Editing an antibody Fv against an AsnC family regulator

The target is an AsnC family transcriptional regulator from Chloroflexota, possibly a single domain of it: MSVKAFILITTKVGKSREVLSRLSEIDSIEAVDSVLGPYDIIAIARANDVNSIGDLVPSMIHPIDGVDRTTTCLSVQKD

The starting Fv, with heavy chain (HC) and light chain (LC) each numbered sequentially: VH: EVQLVQSGAEVKKPGASVKVSCKASGYIFKDSFVYWVRQAPGQGLEWIGEILEESYSENFNEKFKSRATLTVDTSTSTAYLELSSLRSEDTAVYYCARKSKGHYWGQGTLVTVSS VL: DIQMTQSPSSLSASVGDRVTITCKASQNVYRPNAWFQQKPGKAPKGLIYSTSTLASGVPSRFSGSGSGTDFTLTISSLQPEDFATYYCQQTLTTRQTFGQGTKVEIK

Folding the sequences together gives this model.
């Protein structure tokens, strides 16, 4: 059974295209979209457990040059 | 099925330049990094660099930075590696690659540098 | 830069054997890595990404594990088509690095 999360991302000025492209290379990220609003990108992640989602953010997302701030929203809906 | 199709083999003399193409089959190459890797005969894999867009996002192995140029033509979904001032040790198979959902590689382009 | 060191550099095994290849990073890379298979005259083919995730179409006899600096590719029951060279790769940072390769030969 997998866990789904919405990761809300702000990017540094001029970096959104690069960040979007790097996120699309991450296998546990099943979708990414550029959005309008308080965030610049929303990514949908899926992993085997909550700890894997928690590890994804510091290990694979924050190291991306241009990522400013992230907020992780765990899905409670069953697919 | 996604495929990366590269240009054919090249034979060059020392001091010349070579330009290898990498065309994405079945989709548009927009906003996706292209990675370049080479493999000398009997050797392992060596990263050359990567590009999303010229003058926006491109990174090079310092070994190649002064001699390598990476370009992308989004209208033809084709990426290019140009390597100048060729030496005999540049003889290798050159690969393009993409890391979207299960790492895709081109078929390779053999570049032979000999006098 | 992060160095990836593979062990062993080569091995010989029989069909049906369990084969284990290790890869050690010079620094903690969290979830660095991918594993690739390359047969003579062919481009590398992805096997494992994100340390333990099988690429599409890869047989379940392949598995990956590890954390921190130590990573392992395991083939649970070696088949004749698994004769190849295997590479690990650090994939977390913008500077890509590969292990030196492990040649698997069938006796």
């Amino acid at each position: 059974m997998s866990v789904k999360a919405f990761i809300l991302i702000t990017t540094k000025v001029g970096k959104s295209r690069e960040v979007l492209s790097r996120l699309s290379e991450i296998d546990s990220i099943e979708a990414v979209d550029s959005v309008l609003g308080p965030y610049d990108i929303i990514a949908i992640a899926r992993a085997n457990d909550v700890n894997s989602i928690g590890d994804l953010v510091p290990s694979m997302i924050h190291p991306i040059d241009g990522v400013d701030r992230t907020t992780t929203c765990l899905s409670v809906q069953k697919d | 099925e996604v495929q990366l199709v590269q240009s054919g083999a090249e034979v060059k003399k020392p001091g010349a330049s070579v330009k290898v193409s990498c065309k994405a089959s079945g989709y548009i190459f927009k906003d996706s990094f292209v990675y370049w890797v080479r493999q000398a005969p009997g050797q392992g894999l060596e990263w050359i660099g990567e590009i999303l867009e010229e003058s926006y996002s491109e990174n090079f192995n310092e070994k190649f930075k002064s001699r390598a140029t990476l370009t992308v033509d989004t209208s033809t979904s084709t990426a290019y590696l140009e390597l100048s001032s060729l030496r005999s040790e540049d003889t290798a198979v050159y690969y393009c690659a993409r890391k979207s959902k299960g790492h895709y590689w081109g078929q390779g382009t053999l570049v032979t540098v000999s006098s | 830069d992060i160095q990836m060191t593979q062990s062993p550099s080569s091995l010989s095994a029989s069909v049906g054997d369990r084969v284990t290849i290790t890869c050690k990073a010079s620094q903690n890379v969290y979830r660095p890595n991918a594993w690739f298979q390359q047969k003579p005259g062919k481009a590398p083919k992805g096997l494992i990404y994100s340390t333990s995730t099988l690429a599409s179409g890869v047989p379940s006899r392949f598995s990956g594990s590890g954390s921190g600096t130590d990573f392992t590719l395991t083939i649970s029951s070696l088949q004749p088509e698994d004769f190849a060279t295997y590479y690990c790769q650090q994939t977390l940072t913008t500077r890509q690095t590969f292990g030196q390769g492990t040649k698997v030969e069938i006796k």

All the complexes here are modeled, so every binding outcome is a prediction rather than a measurement.

1. We begin with HC Y56R, in CDR-H2. The tyrosine lies against target R17 and hydrogen bonds to the backbone of G14 and E18. Predicted binding is weaker, so the starting Fv remains our template, the best design so far. The arginine finds no lasting partner, and the neighboring HC L52 and E53 lose their holds on target S21 and R17. A positive charge probably suits the space beside R17 less well than a ring does.

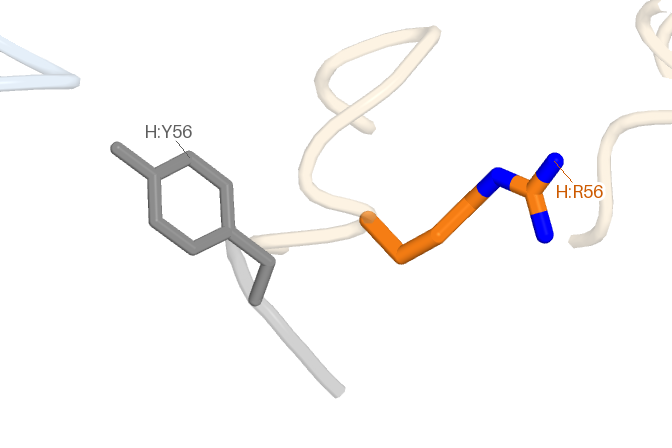
HC Y56R, with the old binder overlaid on the new pose, the old side chain gray and the new one orange; target residues, blue in other close-ups, are too distant to appear. Each close-up shows one of several predicted models, with close polar atoms joined by dashes; the description keeps to bonds found in a majority of the models.

2. Next is LC P32Y, at a CDR-L1 proline with no consistent target contact. This edit is predicted to boost binding, and it enters the template. The tyrosine rests on target M60 and hydrogen bonds to its backbone. Aromatic rings pair well with methionine, and the added packing and bond likely explain the gain.

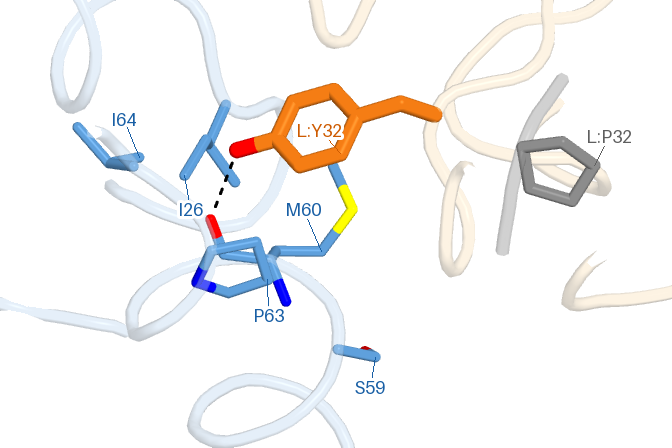
LC P32Y with target I26, S59, M60, P63 and I64.

3. This trial combines HC F33Y and H103R with LC R31K and Y32P. HC F33 covers target E18, S21 and R22, while HC H103 has no regular partner. LC R31 pairs with target D55 and touches S59, and LC Y32 holds M60. The variant is predicted to bind far worse, and we discard it. It cannot be placed reliably on the target. Undoing the tyrosine presumably contributes, but we cannot apportion the loss.

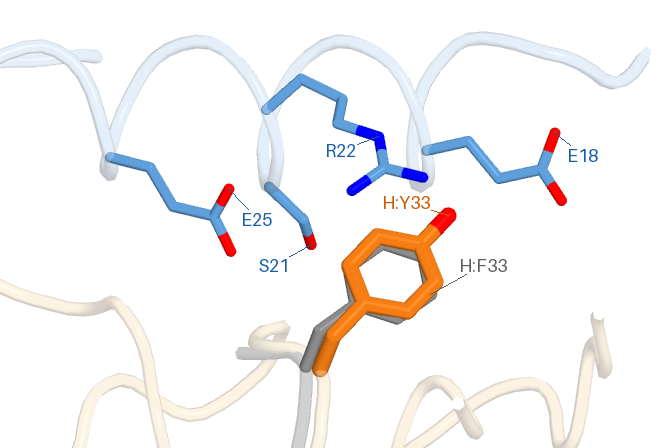
HC F33Y with target E18, S21, R22 and E25.

4. HC E50M and E53V replace CDR-H2 glutamates that form salt bridges with target R22 and R17, respectively. The pair is expected to reduce affinity, so the template stands. Neither hydrophobic replacement engages the target, and HC F33 and Y56 lose some contacts, although LC T91 and L92 gain backbone hydrogen bonds to target R22. Giving up charge pairs for idle side chains is the likely cost.

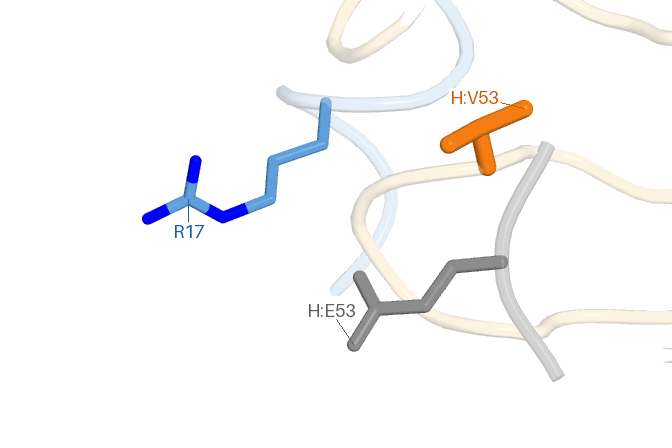
HC E53V with target R17.

5. LC T91G removes a CDR-L3 side chain that has no persistent contact with the target. Predicted binding is stronger, and we keep the glycine. It makes no contact either, and LC L92 slips off target P63, so the contacts do not explain the improvement. Extra room or flexibility in the loop is one possibility.

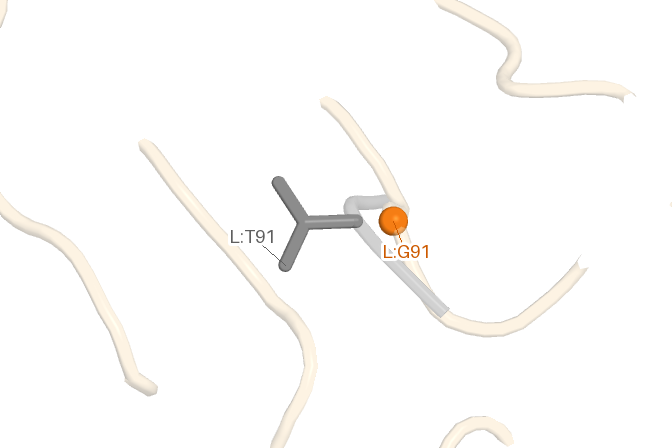
LC T91G, with no target residue near enough to show.

6. LC Y30T shrinks a CDR-L1 residue that leans on target S59 and P63. Predicted binding is essentially unchanged, and the template keeps its tyrosine. Threonine gives up P63 but still touches S59 and hydrogen bonds to its backbone, while HC Y56 gains packing on target E18. These exchanges may roughly cancel.

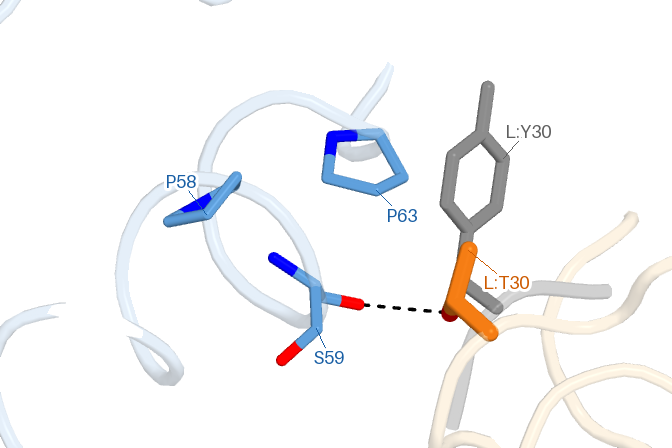
LC Y30T with target P58, S59 and P63.

7. Now consider HC E50R with K99H. The glutamate pairs with target R22, and the CDR-H3 lysine lies against E25. Together the edits are expected to enhance affinity, and both are carried forward. HC R50 switches partners, forming a salt bridge with target E18 despite the like charge of R22 nearby, and HC H99 stays on E25. Target R22 loses its bond to HC Y35 but gains backbone hydrogen bonds with LC G91 and L92, and the latter returns to P63. This rearrangement apparently outweighs lost bonds from HC E53 to target R17 and HC Y56 to G14, though neither edit can be credited alone.

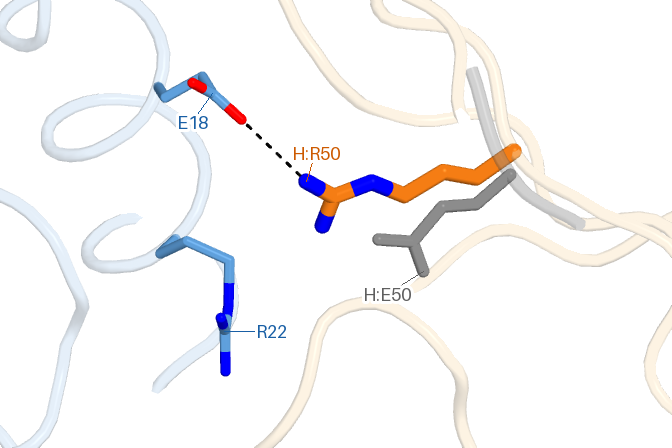
HC E50R with target E18 and R22.

8. LC R31L and Y32M alter adjacent CDR-L1 residues. The arginine now sits on target S59 and M60, and the tyrosine has its packing and backbone bond at M60. Predicted binding is much weaker, and the template stays. Leucine preserves the arginine's contacts, while methionine touches M60 and P63 but loses the hydrogen bond. Elsewhere, HC F29 leaves target L20, and CDR-H3 gains bonds to S24 and D27. The missing tyrosine is the likelier cause, although this trial does not isolate it.

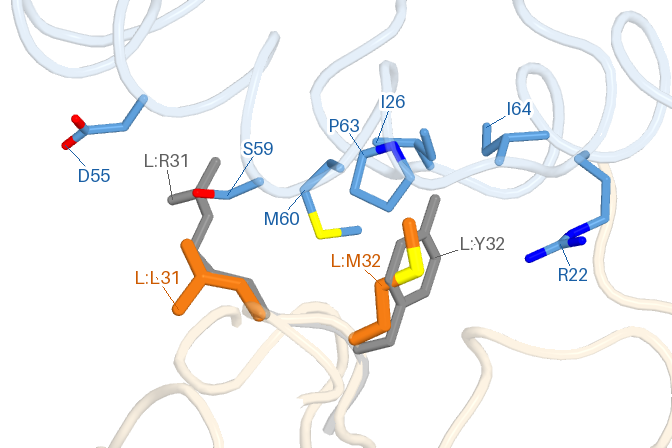
LC R31L and Y32M with target residues including D55, S59, M60 and P63.

9. LC Q96Y puts a ring in CDR-L3, where the glutamine has no regular target partner. The edit is predicted to diminish binding and is dropped. The tyrosine also fails to engage the target, and HC Y35 loses its packing on E25. The added bulk may disturb residues where the two chains meet.

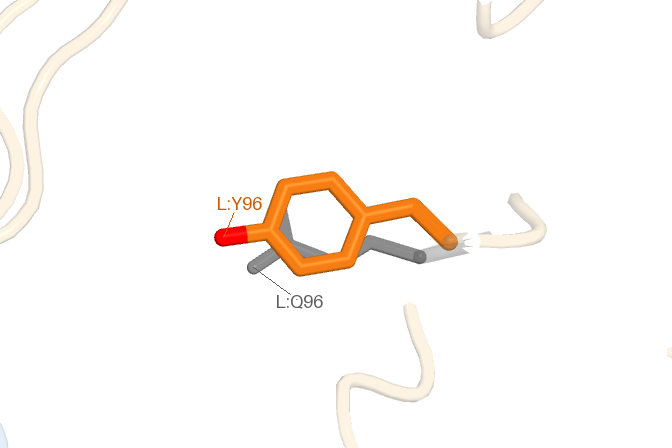
LC Q96Y, with no target residue within drawing range.

10. Here we have HC D31Y and R50Y. The CDR-H1 aspartate makes a backbone hydrogen bond with target S21, and the arginine pairs with E18. This variant is predicted to bind worse, leaving the template as it is. HC Y31 keeps the bond and adds packing on target R17 and L20, but HC Y50 only grazes E18. LC T94 gains target R22, while LC T53 loses D27. The new packing probably cannot repay the lost salt bridge.

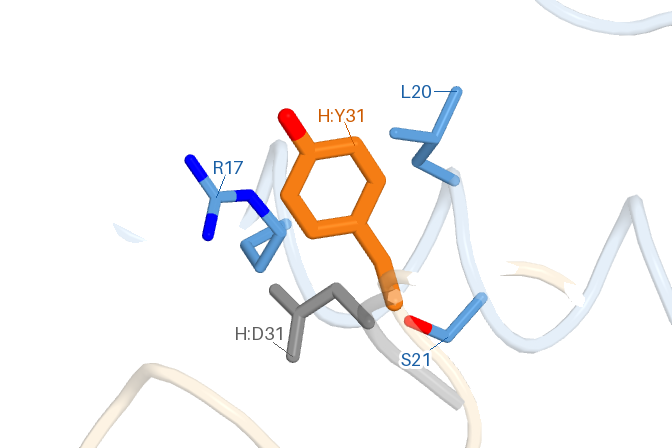
HC D31Y with target R17, L20 and S21.

11. HC S32G and S57R replace two serines, the first just brushing target S21 and the second now without a stable partner. Predicted binding is weaker, so neither edit is kept. The glycine still brushes S21, and the arginine gains a salt bridge with E18. The contacts do not account for the loss. Glycine might loosen CDR-H1, or the arginine might compete with HC R50.

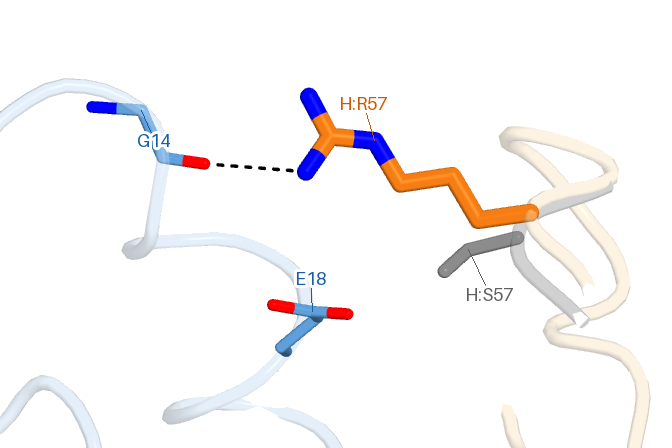
HC S57R with target G14 and E18.

12. HC S32F and H99Y change the serine that skims target S21 and the histidine resting on E25. They are expected to reduce affinity, and we retain the template. The phenylalanine reaches target S24, but HC F29 loses both L20 and S24, and the tyrosine scarcely meets E25. Although CDR-H2 recovers contacts with R17 and S21, the new phenylalanine may be displacing a more useful one.

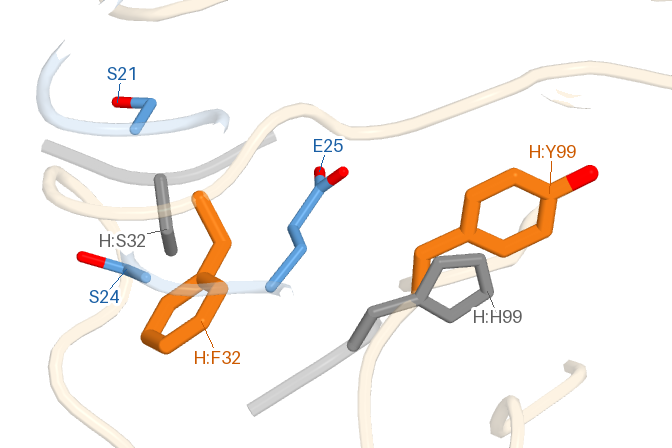
HC S32F and H99Y with target S21, S24 and E25.

13. HC H99Y now comes with LC Y30F. The histidine touches target E25, and the LC tyrosine touches S59 and P63. Predicted binding is about the same, so the template is unchanged. Both new rings preserve those contacts, and HC S100 and H103 gain hydrogen bonds to target S24 and D27. The hydroxyl of LC Y30 seems dispensable, and HC S32F becomes the likelier source of the previous loss.

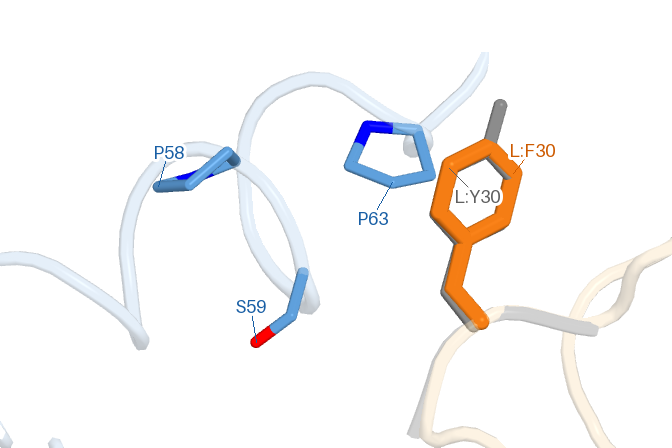
LC Y30F with target P58, S59 and P63.

14. This trial combines HC E54Y and S57L with LC R31L and A55Q. HC E54 just grazes target R17, LC R31 lies on S59 and M60, and the other two have no consistent contacts. The combination is predicted to bind better and becomes the template. HC L57 settles against target E18, LC L31 keeps S59 and M60, and HC Y54 and LC Q55 remain unengaged. HC K101 gains packing on target I26 and D27, while HC F33 and Y35 lose theirs on R22 and E25. The new packing may help, but no edit is isolated. Since LC R31L is tolerated here, suspicion in trial 8 falls further on LC Y32M.

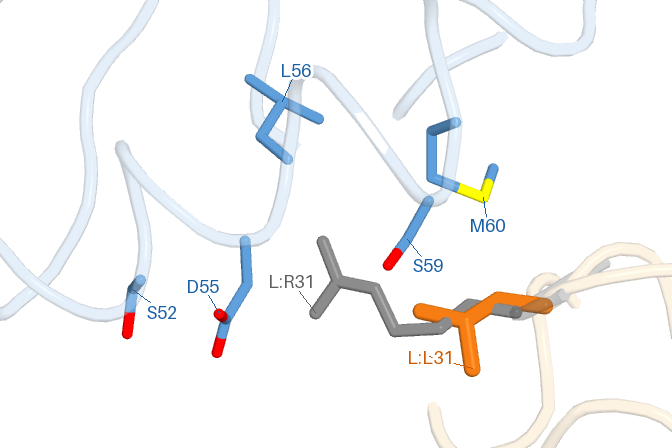
LC R31L with target S52, D55, L56, S59 and M60.

15. HC L52K and LC L92D introduce charges at two leucines. HC L52 rests on target R17, while LC L92 touches P63 and bonds through its backbone to R22. Predicted binding is far weaker, and both edits are discarded. No dependable complex emerges. Lysine could repel R17, and aspartate is a poor match for a proline ring, so either might be responsible.

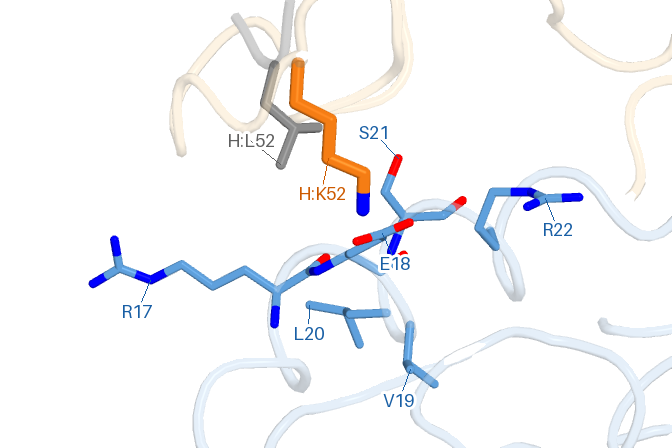
HC L52K, with the variant overlaid on the earlier pose, beside target R17 through R22.

16. We turn to HC D31E and L52I with LC Y30S and L31V. The HC residues hold target S21 and R17, respectively, while LC Y30 covers S59 and P63 and LC L31 covers S59 and M60. The set is predicted to diminish binding greatly, so the template stands. The variant's placement is too uncertain to assign contacts. Shortening both CDR-L1 side chains while reshaping HC 52 may weaken separate patches at once.

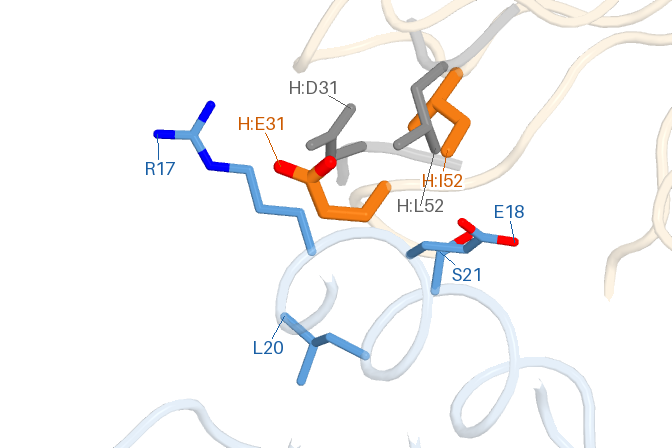
HC D31E and L52I, with the variant overlaid on the earlier pose, beside target R17, E18, L20 and S21.

The best design overall comes from trial 14. It carries HC E50R, E54Y, S57L and K99H with LC R31L, P32Y, A55Q and T91G, has a confidently modeled interface, and is predicted to bind far better than the start.

Its sequence is: VH: EVQLVQSGAEVKKPGASVKVSCKASGYIFKDSFVYWVRQAPGQGLEWIGRILEYSYLENFNEKFKSRATLTVDTSTSTAYLELSSLRSEDTAVYYCARHSKGHYWGQGTLVTVSS VL: DIQMTQSPSSLSASVGDRVTITCKASQNVYLYNAWFQQKPGKAPKGLIYSTSTLQSGVPSRFSGSGSGTDFTLTISSLQPEDFATYYCQQGLTTRQTFGQGTKVEIK

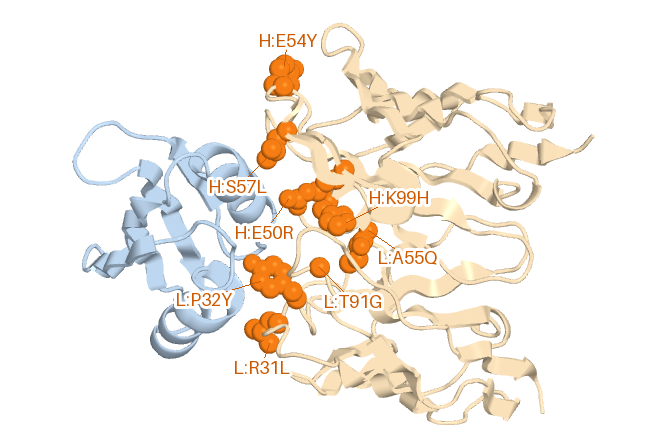
The final complex, with the target pale blue, the binder pale orange and side chains that differ from the start as orange spheres.

So what does this target want? Along its R17 to E25 helix, the predictions favor a charged partner at HC 50, best seen as arginine facing E18, amid nonpolar packing: HC L52 on R17, F33 and L57 on E18, and F29 on L20, S24 and nearby V32. HC Y56 is preferred over arginine, and HC 99 appears to accept histidine or tyrosine against E25. Backbone hydrogen bonds link HC D31 to target S21 and LC G91 and L92 to R22, while HC K101 and LC Y49 hold the target loop around D27.

At target S59, M60 and P63, the predictions favor tyrosine at LC 32, supplying both packing and a hydrogen bond, supported by leucines at LC 31 and 92. LC 30 is more permissive, tolerating threonine or phenylalanine.

They disfavor a bulky ring at LC 96 and, less certainly because those edits came in groups, a ring at HC 32, an uncharged residue at HC 50, and charges in place of HC L52 and LC L92. Above all, they caution against adding a contact at the expense of its neighbors.